# Changes to an antibody Fv against exodeoxyribonuclease 7 small subunit

Target, exodeoxyribonuclease 7 small subunit from Desulfovibrionaceae: MTQATPRDTFEARATRLKEVVAALEKPDVPLEEAVALYKEGLTLARDCRQRLEQARHEVELLTREGQPEAAQ

Starting Fv, numbered sequentially along each chain: VH: QVQLVQSGAEVKKPGASVKVSCKASGYTFIRDTINWVRQATGQGLEWMGGMVPIVQMAGYAQKFQGRVTMTTNTAISTAYMELSSLRSEDTAVYYCVRAKPDFFAPFAGKLKGPWGQGTLVTVSS VL: QSVLTQPPSASGTPGQRVTISCSGSSSNIGRYDVSWYQQLPGTAPKLLIYSNNKRPSGVPDRFSGSKSGTSASLAIGGLQSEDEADYYCAAADGSDTDARVFGGGTRLTVL

Here is the predicted structure of the unmutated complex.
Amino acid sequence: MTQATPRDTFEARATRLKEVVAALEKPDVPLEEAVALYKEGLTLARDCRQRLEQARHEVELLTREGQPEAAQ
Amino acid sequence: QVQLVQSGAEVKKPGASVKVSCKASGYTFIRDTINWVRQATGQGLEWMGGMVPIVQMAGYAQKFQGRVTMTTNTAISTAYMELSSLRSEDTAVYYCVRAKPDFFAPFAGKLKGPWGQGTLVTVSS
Amino acid sequence: QSVLTQPPSASGTPGQRVTISCSGSSSNIGRYDVSWYQQLPGTAPKLLIYSNNKRPSGVPDRFSGSKSGTSASLAIGGLQSEDEADYYCAAADGSDTDARVFGGGTRLTVL
Repeated sequence: MTQATPRDTFEARATRLKEVVAALEKPDVPLEEAVALYKEGLTLARDCRQRLEQARHEVELLTREGQPEAAQ
Repeated sequence: QVQLVQSGAEVKKPGASVKVSCKASGYTFIRDTINWVRQATGQGLEWMGGMVPIVQMAGYAQKFQGRVTMTTNTAISTAYMELSSLRSEDTAVYYCVRAKPDFFAPFAGKLKGPWGQGTLVTVSS
Repeated sequence: QSVLTQPPSASGTPGQRVTISCSGSSSNIGRYDVSWYQQLPGTAPKLLIYSNNKRPSGVPDRFSGSKSGTSASLAIGGLQSEDEADYYCAAADGSDTDARVFGGGTRLTVL
């Protein structure tokens, strides 16, 4: 398996998610294909959301000044 | 023509349950989501949850977790919303509405309509 | 609770331009597209604007939407008596399982 940076993986998954949406918008998608596309879309969206949350946390930590992270 | 037709008005006592039906026609039912939104008399719109027929999954607003169940019968293109442990503040018009897929808000989707005509549920002792 | 804030009422005279504001947060309007719904008295809501500023087929071009930061606005130009209705903004909200949230609604009166 080739290594990919988190950014490269995110952009590829976001692009594929757009393709999945476009494919599902077509009127004559067979049922089994539509189910598979929908499941793929849910997985891609979950992965994208996780990476966005991770990036926001990293930016937030980098922008904090003089205040260490509280232990929880 | 895309159409959502709901079951008729209901009168319930506190503690009972109600099940509202929503029959869809004019589009491929399984392809889109069905959302449920309610409106108490003279009040605003409140999202209750959404149902994704293609994968038979539902997501609910936190306020209704544990009291609401959303289901479909895809063979007859019909969605159902059941609300249990009814209280007087549940008196409202209940709407079903078609939504387009949105994987970043999969149960809400994008509410496009049409909306059903609404079902008045009255909860009184 | 309503997470999106709208003025409870607005008014105008025929031919005027009226705007209705919708104020949210970074978890909703700042992140997701805004839609607007018109509800005529005694009827179900109808989609008026989607994707911040797009009109579905059949909605007159005197209705327009915009979004800036965590706020959105609906503008109604050339106001007509038939525009007297309740107007709701809506968006998804990522702070609660991507639930949909609505504004409290704005009752528009045409004087």

All structures and binding effects here were predicted by computation, not measured in a laboratory.

## Candidate 1

In a word, the predicted effect of heavy-chain P101I was neutral. Proline and isoleucine at this CDR-H3 position both packed against target Y38, suggesting that either nonpolar side chain could serve. The starting design stayed in place.

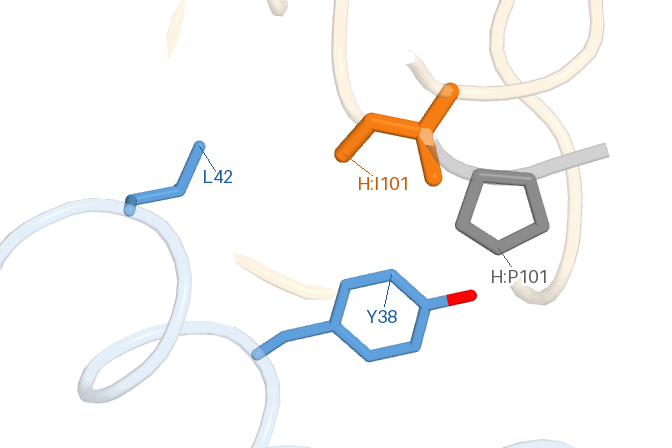
Heavy-chain P101I near target Y38 and L42, with the old side chain gray, the new one orange and target residues blue. The close-ups each come from a single predicted structure, whose polar contacts are dashed; the text counts only contacts that most of the models share.

## Candidate 2

Assessed light-chain R31I; the binder was predicted to perform like the starting design. Neither residue at this CDR-L1 position held a steady target contact. Heavy-chain R31 gained a hydrogen bond to the target P27 backbone, without evident benefit, and the change was dropped.

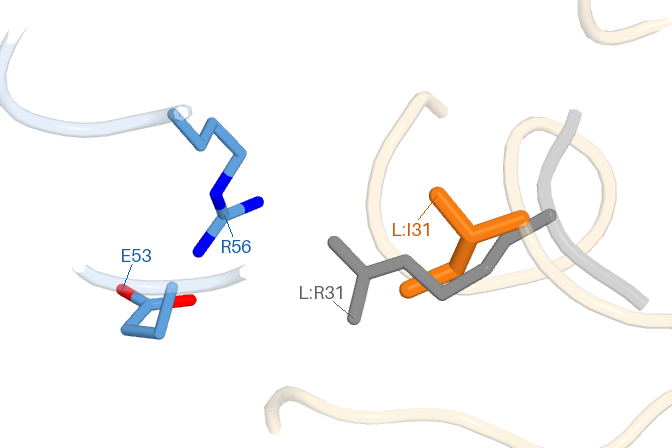
Light-chain R31I with target E53 and R56.

## Candidate 3

With heavy-chain R31H, V55P and F103V, the binder was expected to bind less avidly, and it could not be placed reliably. R31 had grazed target L24 through P27, and V55 had packed on target K39. F103 had lain against target L17, V20, V21, L24, Y38, G41 and L42. Valine probably covered too little of that hydrophobic patch, though any of the changes could have contributed.

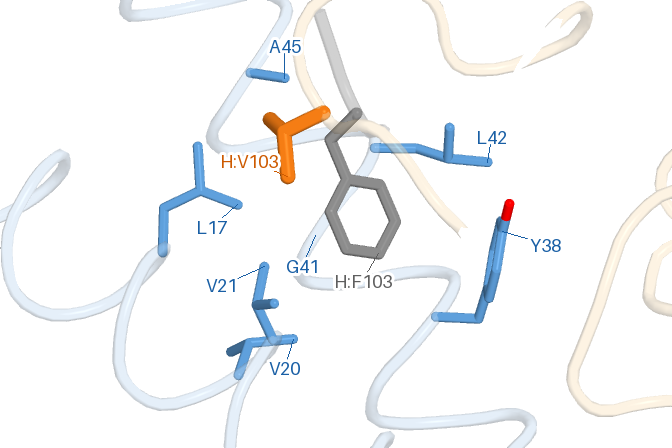
Heavy-chain F103V laid onto the earlier pose, with target residues including L17, V21, Y38 and L42.

## Candidate 4

The modelled effect of heavy-chain I54L and P101I on target engagement was an improvement. In CDR-H2, L54 kept isoleucine's contacts with target A34, V35 and Y38, while I101 stayed on Y38. Heavy-chain K100 gained a salt bridge to target E25, and heavy-chain V55 left target K39.

Since P101I alone had been neutral, leucine's different branching, alone or together with I101, probably improved the fit. This became the best design so far.

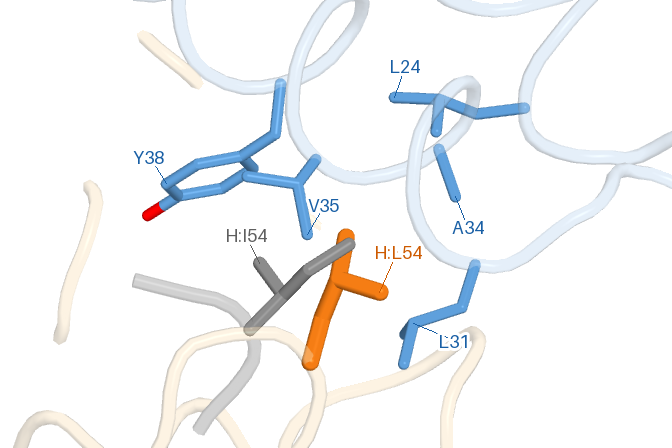
Heavy-chain I54L beside target A34, V35 and Y38.

## Candidate 5

Against the best design so far, heavy-chain R31G lost heavily on predicted affinity. This CDR-H1 arginine had been packing on target E25 and hydrogen bonding to the backbone of E25 and K26, where a target helix gives way to a loop. Glycine left no trustworthy pose, presumably because nothing else in this design replaced that hold.

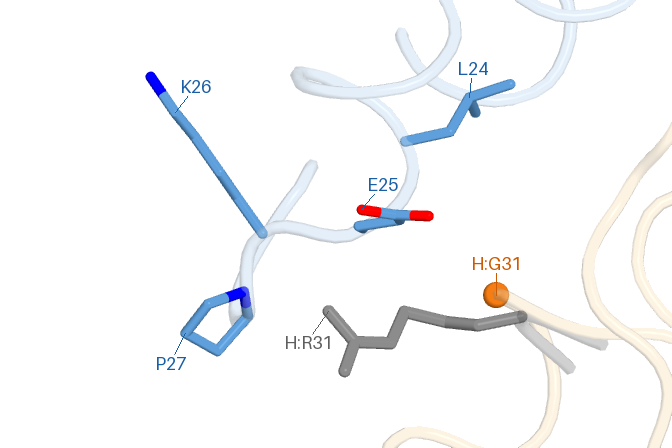
Heavy-chain R31G with target L24, E25, K26 and P27.

## Candidate 6

Summed up briefly, the prediction for heavy-chain L54Y with F104N was far worse, and no dependable binding arrangement emerged. Tyrosine may have crowded the spot that leucine occupied against target A34, V35 and Y38. In CDR-H3, F104 had packed on target L17, A45 and C48, with its backbone hydrogen bonded to R49. Small, polar asparagine seemed a poor substitute there, but the two effects could not be separated.

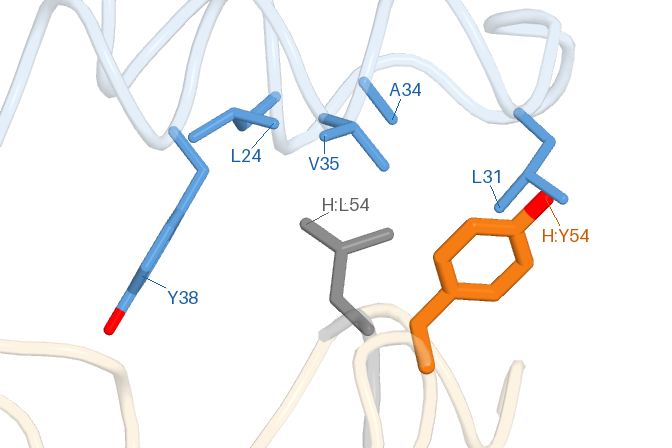
Heavy-chain L54Y laid onto the earlier pose, near target A34, V35 and Y38.

## Candidate 7

Assessed heavy-chain R31L and F104Y with light-chain G30S; the modelled binder underperformed the best design so far. The pose shifted. Heavy-chain L31 packed on target V35 and Y38, giving up arginine's backbone hydrogen bonds, and Y104 retained only target L17. The light-chain position had no steady contact either way.

Heavy-chain L54, V55 and F103 picked up target K39, L42 and R49, respectively. These gains apparently did not offset the losses, which included heavy-chain V52 and V55 leaving target Y38.

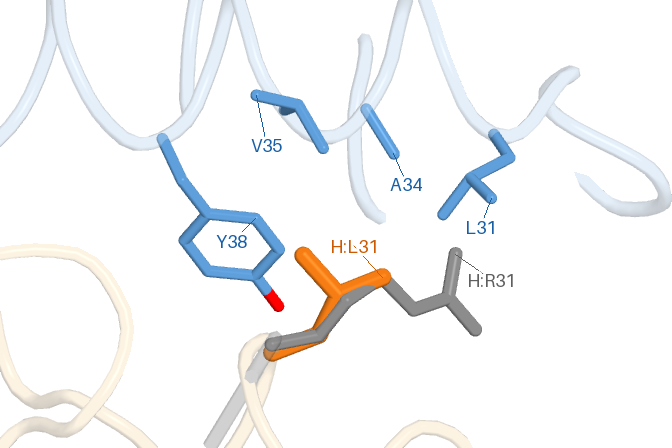
Heavy-chain R31L with the old binder laid onto the new pose, near target V35 and Y38.

## Candidate 8

With heavy-chain L54F and F104Y, predicted binding was much weaker and the pose was unresolved. Phenylalanine put a rigid ring where leucine had met target A34, V35 and Y38, while tyrosine added a hydroxyl to the ring that had faced L17, A45 and C48. Both sites may have had little spare room, although neither change was tested alone.

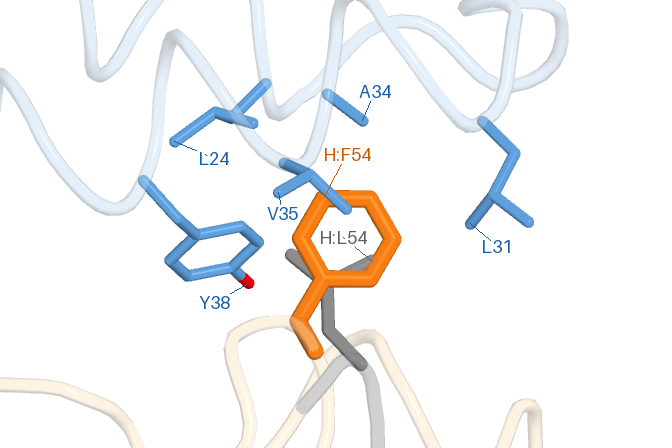
Heavy-chain L54F beside target A34, V35 and Y38.

## Candidate 9

The computed effect of heavy-chain F103Y and light-chain G30D on target engagement was a large reduction, leaving the binder's position uncertain. Light-chain G30 had made no lasting contact, which made F103Y the likelier cause. Burying a hydroxyl among target L17, V21 and L42 could have been costly, though an effect of the added light-chain charge was not excluded.

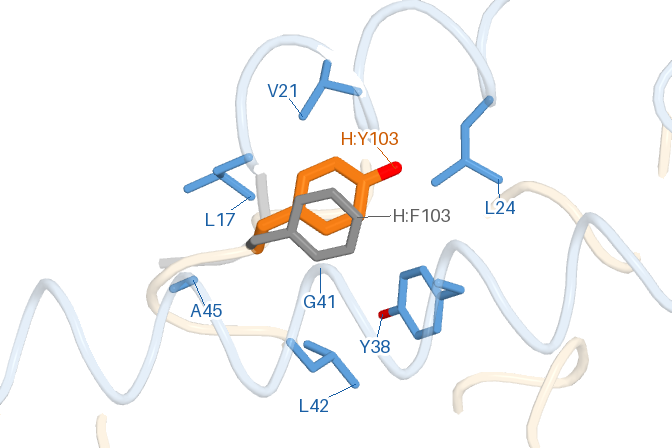
Heavy-chain F103Y among target L17, V21, Y38 and L42.

## Candidate 10

Against the best design so far, heavy-chain R31G, D32Y and A105I won on predicted affinity. G31 only brushed target L24 and E25, but Y32 packed on E25, where aspartate had made no steady contact. Heavy-chain T28 now packed on target K26 and hydrogen bonded to the backbone of E25 and K26. Position 105 stayed off the target, and heavy-chain F103 lost target L24.

R31G alone had been very damaging, so its partners evidently compensated. Plausibly, tyrosine replaced an acid near E25 with a packing surface, while glycine let T28 approach and take over arginine's role. All three changes were carried forward.

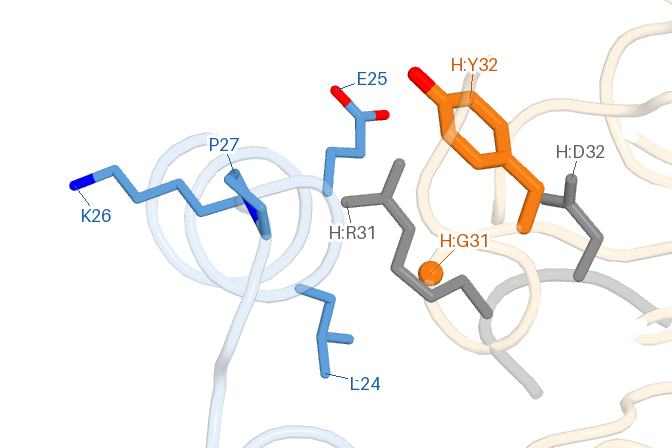
Heavy-chain R31G and D32Y with target L24, E25, K26 and P27.

## Candidate 11

The one-word forecast for heavy-chain I101K was worse. Lysine still packed on target Y38, but the pose moved and heavy-chain T28 lost its hold on target E25 and K26. Heavy-chain V55 gained target V35 and K39, and heavy-chain M57 gained L42. A long, charged side chain apparently suited this site less than isoleucine or proline had.

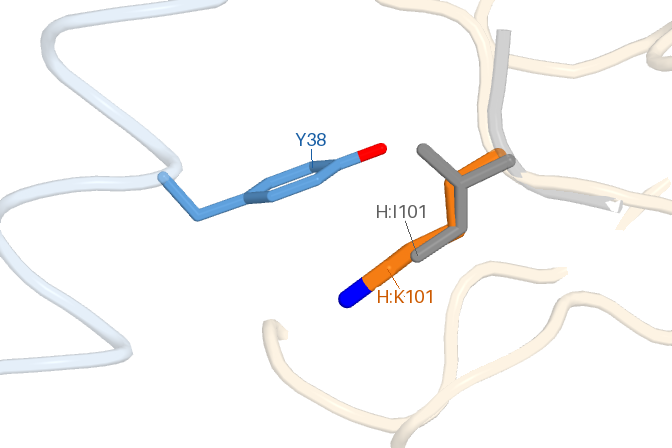
Heavy-chain I101K with the old binder laid onto the new pose, beside target Y38.

## Candidate 12

Assessed light-chain R100P; the binder outperformed the best design so far in the prediction, and the change was kept. Neither residue at this CDR-L3 position touched the target steadily, so the contacts did not explain the gain. Proline may have stiffened the loop.

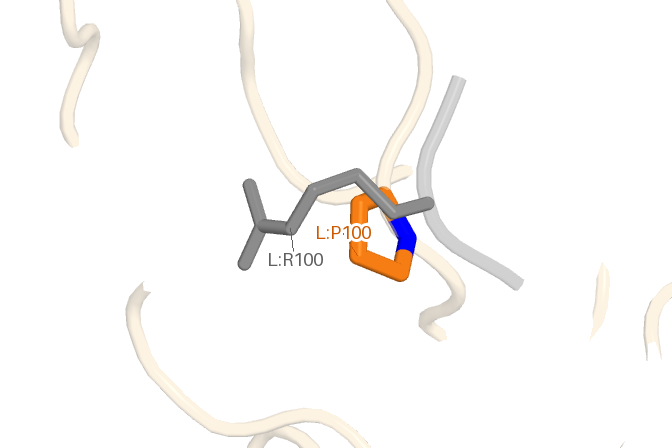
Light-chain R100P, with no target residue close enough to be drawn.

## Candidate 13

With heavy-chain Y32F and F103V, the binder was expected to bind far less avidly, and no credible pose was found. Y32F removed only the hydroxyl from the ring that had packed on target E25. F103V removed the whole ring from the patch around target L17, V21, Y38 and L42. That larger loss was the stronger suspect, consistent with candidate 3, though it was never isolated.

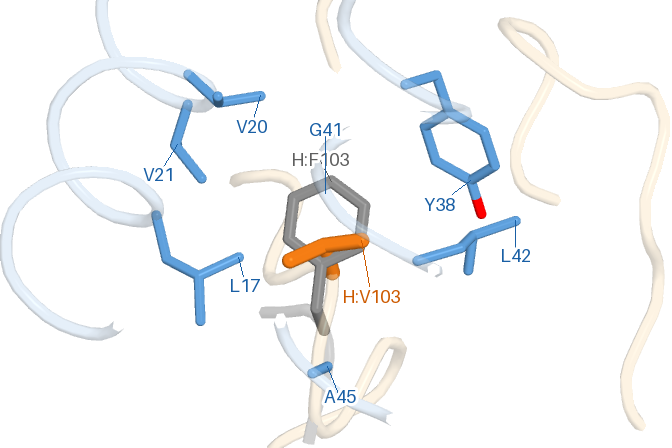
Heavy-chain F103V laid onto the earlier pose, with target residues including V20, V21, Y38 and L42.

## Candidate 14

The predicted effect of heavy-chain G31I, K100I and I101V on target engagement was a steep decline, with no reliable placement. K100 had packed on target V21 and formed a salt bridge with E25, which isoleucine could not reproduce. I31 added bulk where glycine had skimmed target L24 and E25, and V101 offered less surface to Y38. Any of these could have mattered.

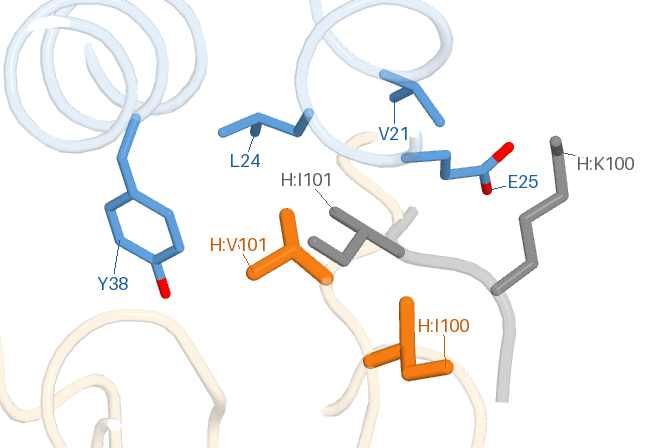
Heavy-chain I101V and K100I with target V21, L24, E25 and Y38.

## Candidate 15

Against the best design so far, light-chain R31K with T97N tied on computed affinity. Neither position, in CDR-L1 and CDR-L3 respectively, had steady target contacts before or after, which probably explained the tolerance. The changes were not kept.

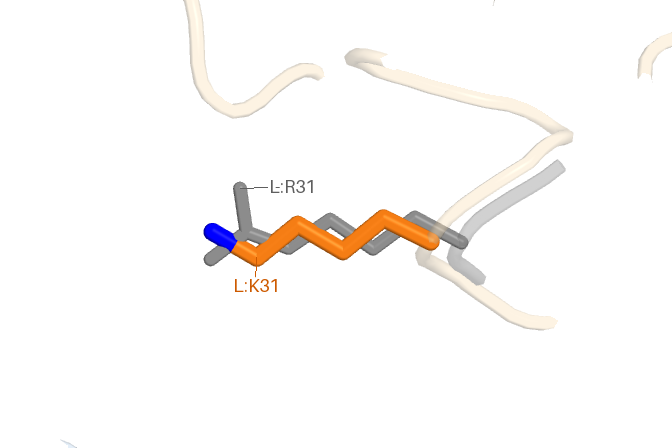
Light-chain R31K, with no target residue close enough to be drawn.

## Candidate 16

In short, heavy-chain Y32D, L54V and I101P were predicted to be far worse. D32 lost tyrosine's packing on target E25. V54 still met target A34, V35 and Y38, but P101 only grazed V21, E25 and Y38. Heavy-chain T28 lost its E25 hydrogen bond and K26 packing, and heavy-chain K100 left V21.

New contacts from heavy-chain I30 to target L31 and heavy-chain F103 to target L24 did not compensate. The pattern fitted the idea that G31 needed Y32 beside it, without singling out one change.

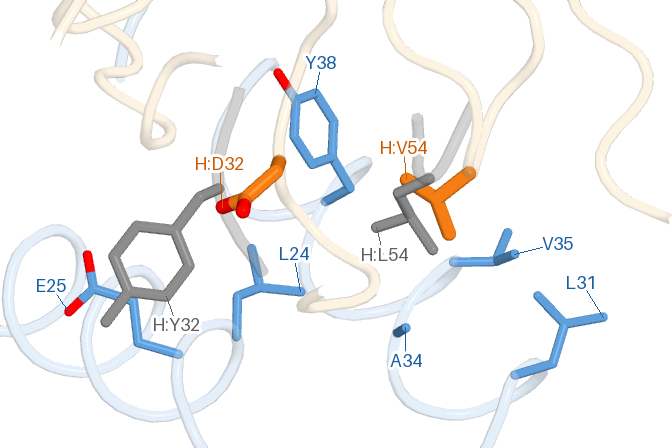
Heavy-chain L54V and Y32D with target E25, A34, V35 and Y38.

## The final design

Candidate 12 was the best overall, carrying heavy-chain R31G, D32Y, I54L, P101I and A105I with light-chain R100P. It was predicted to bind far better than the start, with moderate confidence in its interface.

Final sequence: VH: QVQLVQSGAEVKKPGASVKVSCKASGYTFIGYTINWVRQATGQGLEWMGGMVPLVQMAGYAQKFQGRVTMTTNTAISTAYMELSSLRSEDTAVYYCVRAKIDFFIPFAGKLKGPWGQGTLVTVSS VL: QSVLTQPPSASGTPGQRVTISCSGSSSNIGRYDVSWYQQLPGTAPKLLIYSNNKRPSGVPDRFSGSKSGTSASLAIGGLQSEDEADYYCAAADGSDTDAPVFGGGTRLTVL

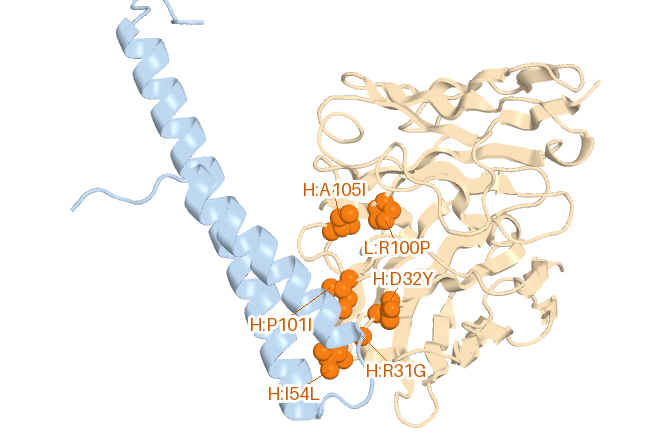
The final complex, with the target pale blue, the binder pale orange and side chains that differ from the start as orange spheres.

## What the target wanted

The predictions favored a hydrophobic core supplied by the heavy chain. F103 covered target L17, V20, V21, Y38, G41 and L42, while F104 covered L17, A45, C48 and R49. Heavy-chain V52, L54, V55 and I101 gathered around target Y38, with L54 also reaching A34 and V35.

Around that core, they favored a hold on the target backbone at E25 and K26, from either heavy-chain R31 or T28 accompanied by G31 and Y32. Complementary charges completed the interface, with heavy-chain K100 opposite target E25 and light-chain D98 opposite target R49. Light-chain P100 was also favored, for no clear reason.

The predictions argued against lysine at heavy-chain 101 and against removing heavy-chain R31 without a substitute contact. More tentatively, because these changes came in combinations, they also disfavored smaller or more polar residues at heavy-chain 103 and 104, aromatic rings at heavy-chain 54, and loss of the heavy-chain K100 charge.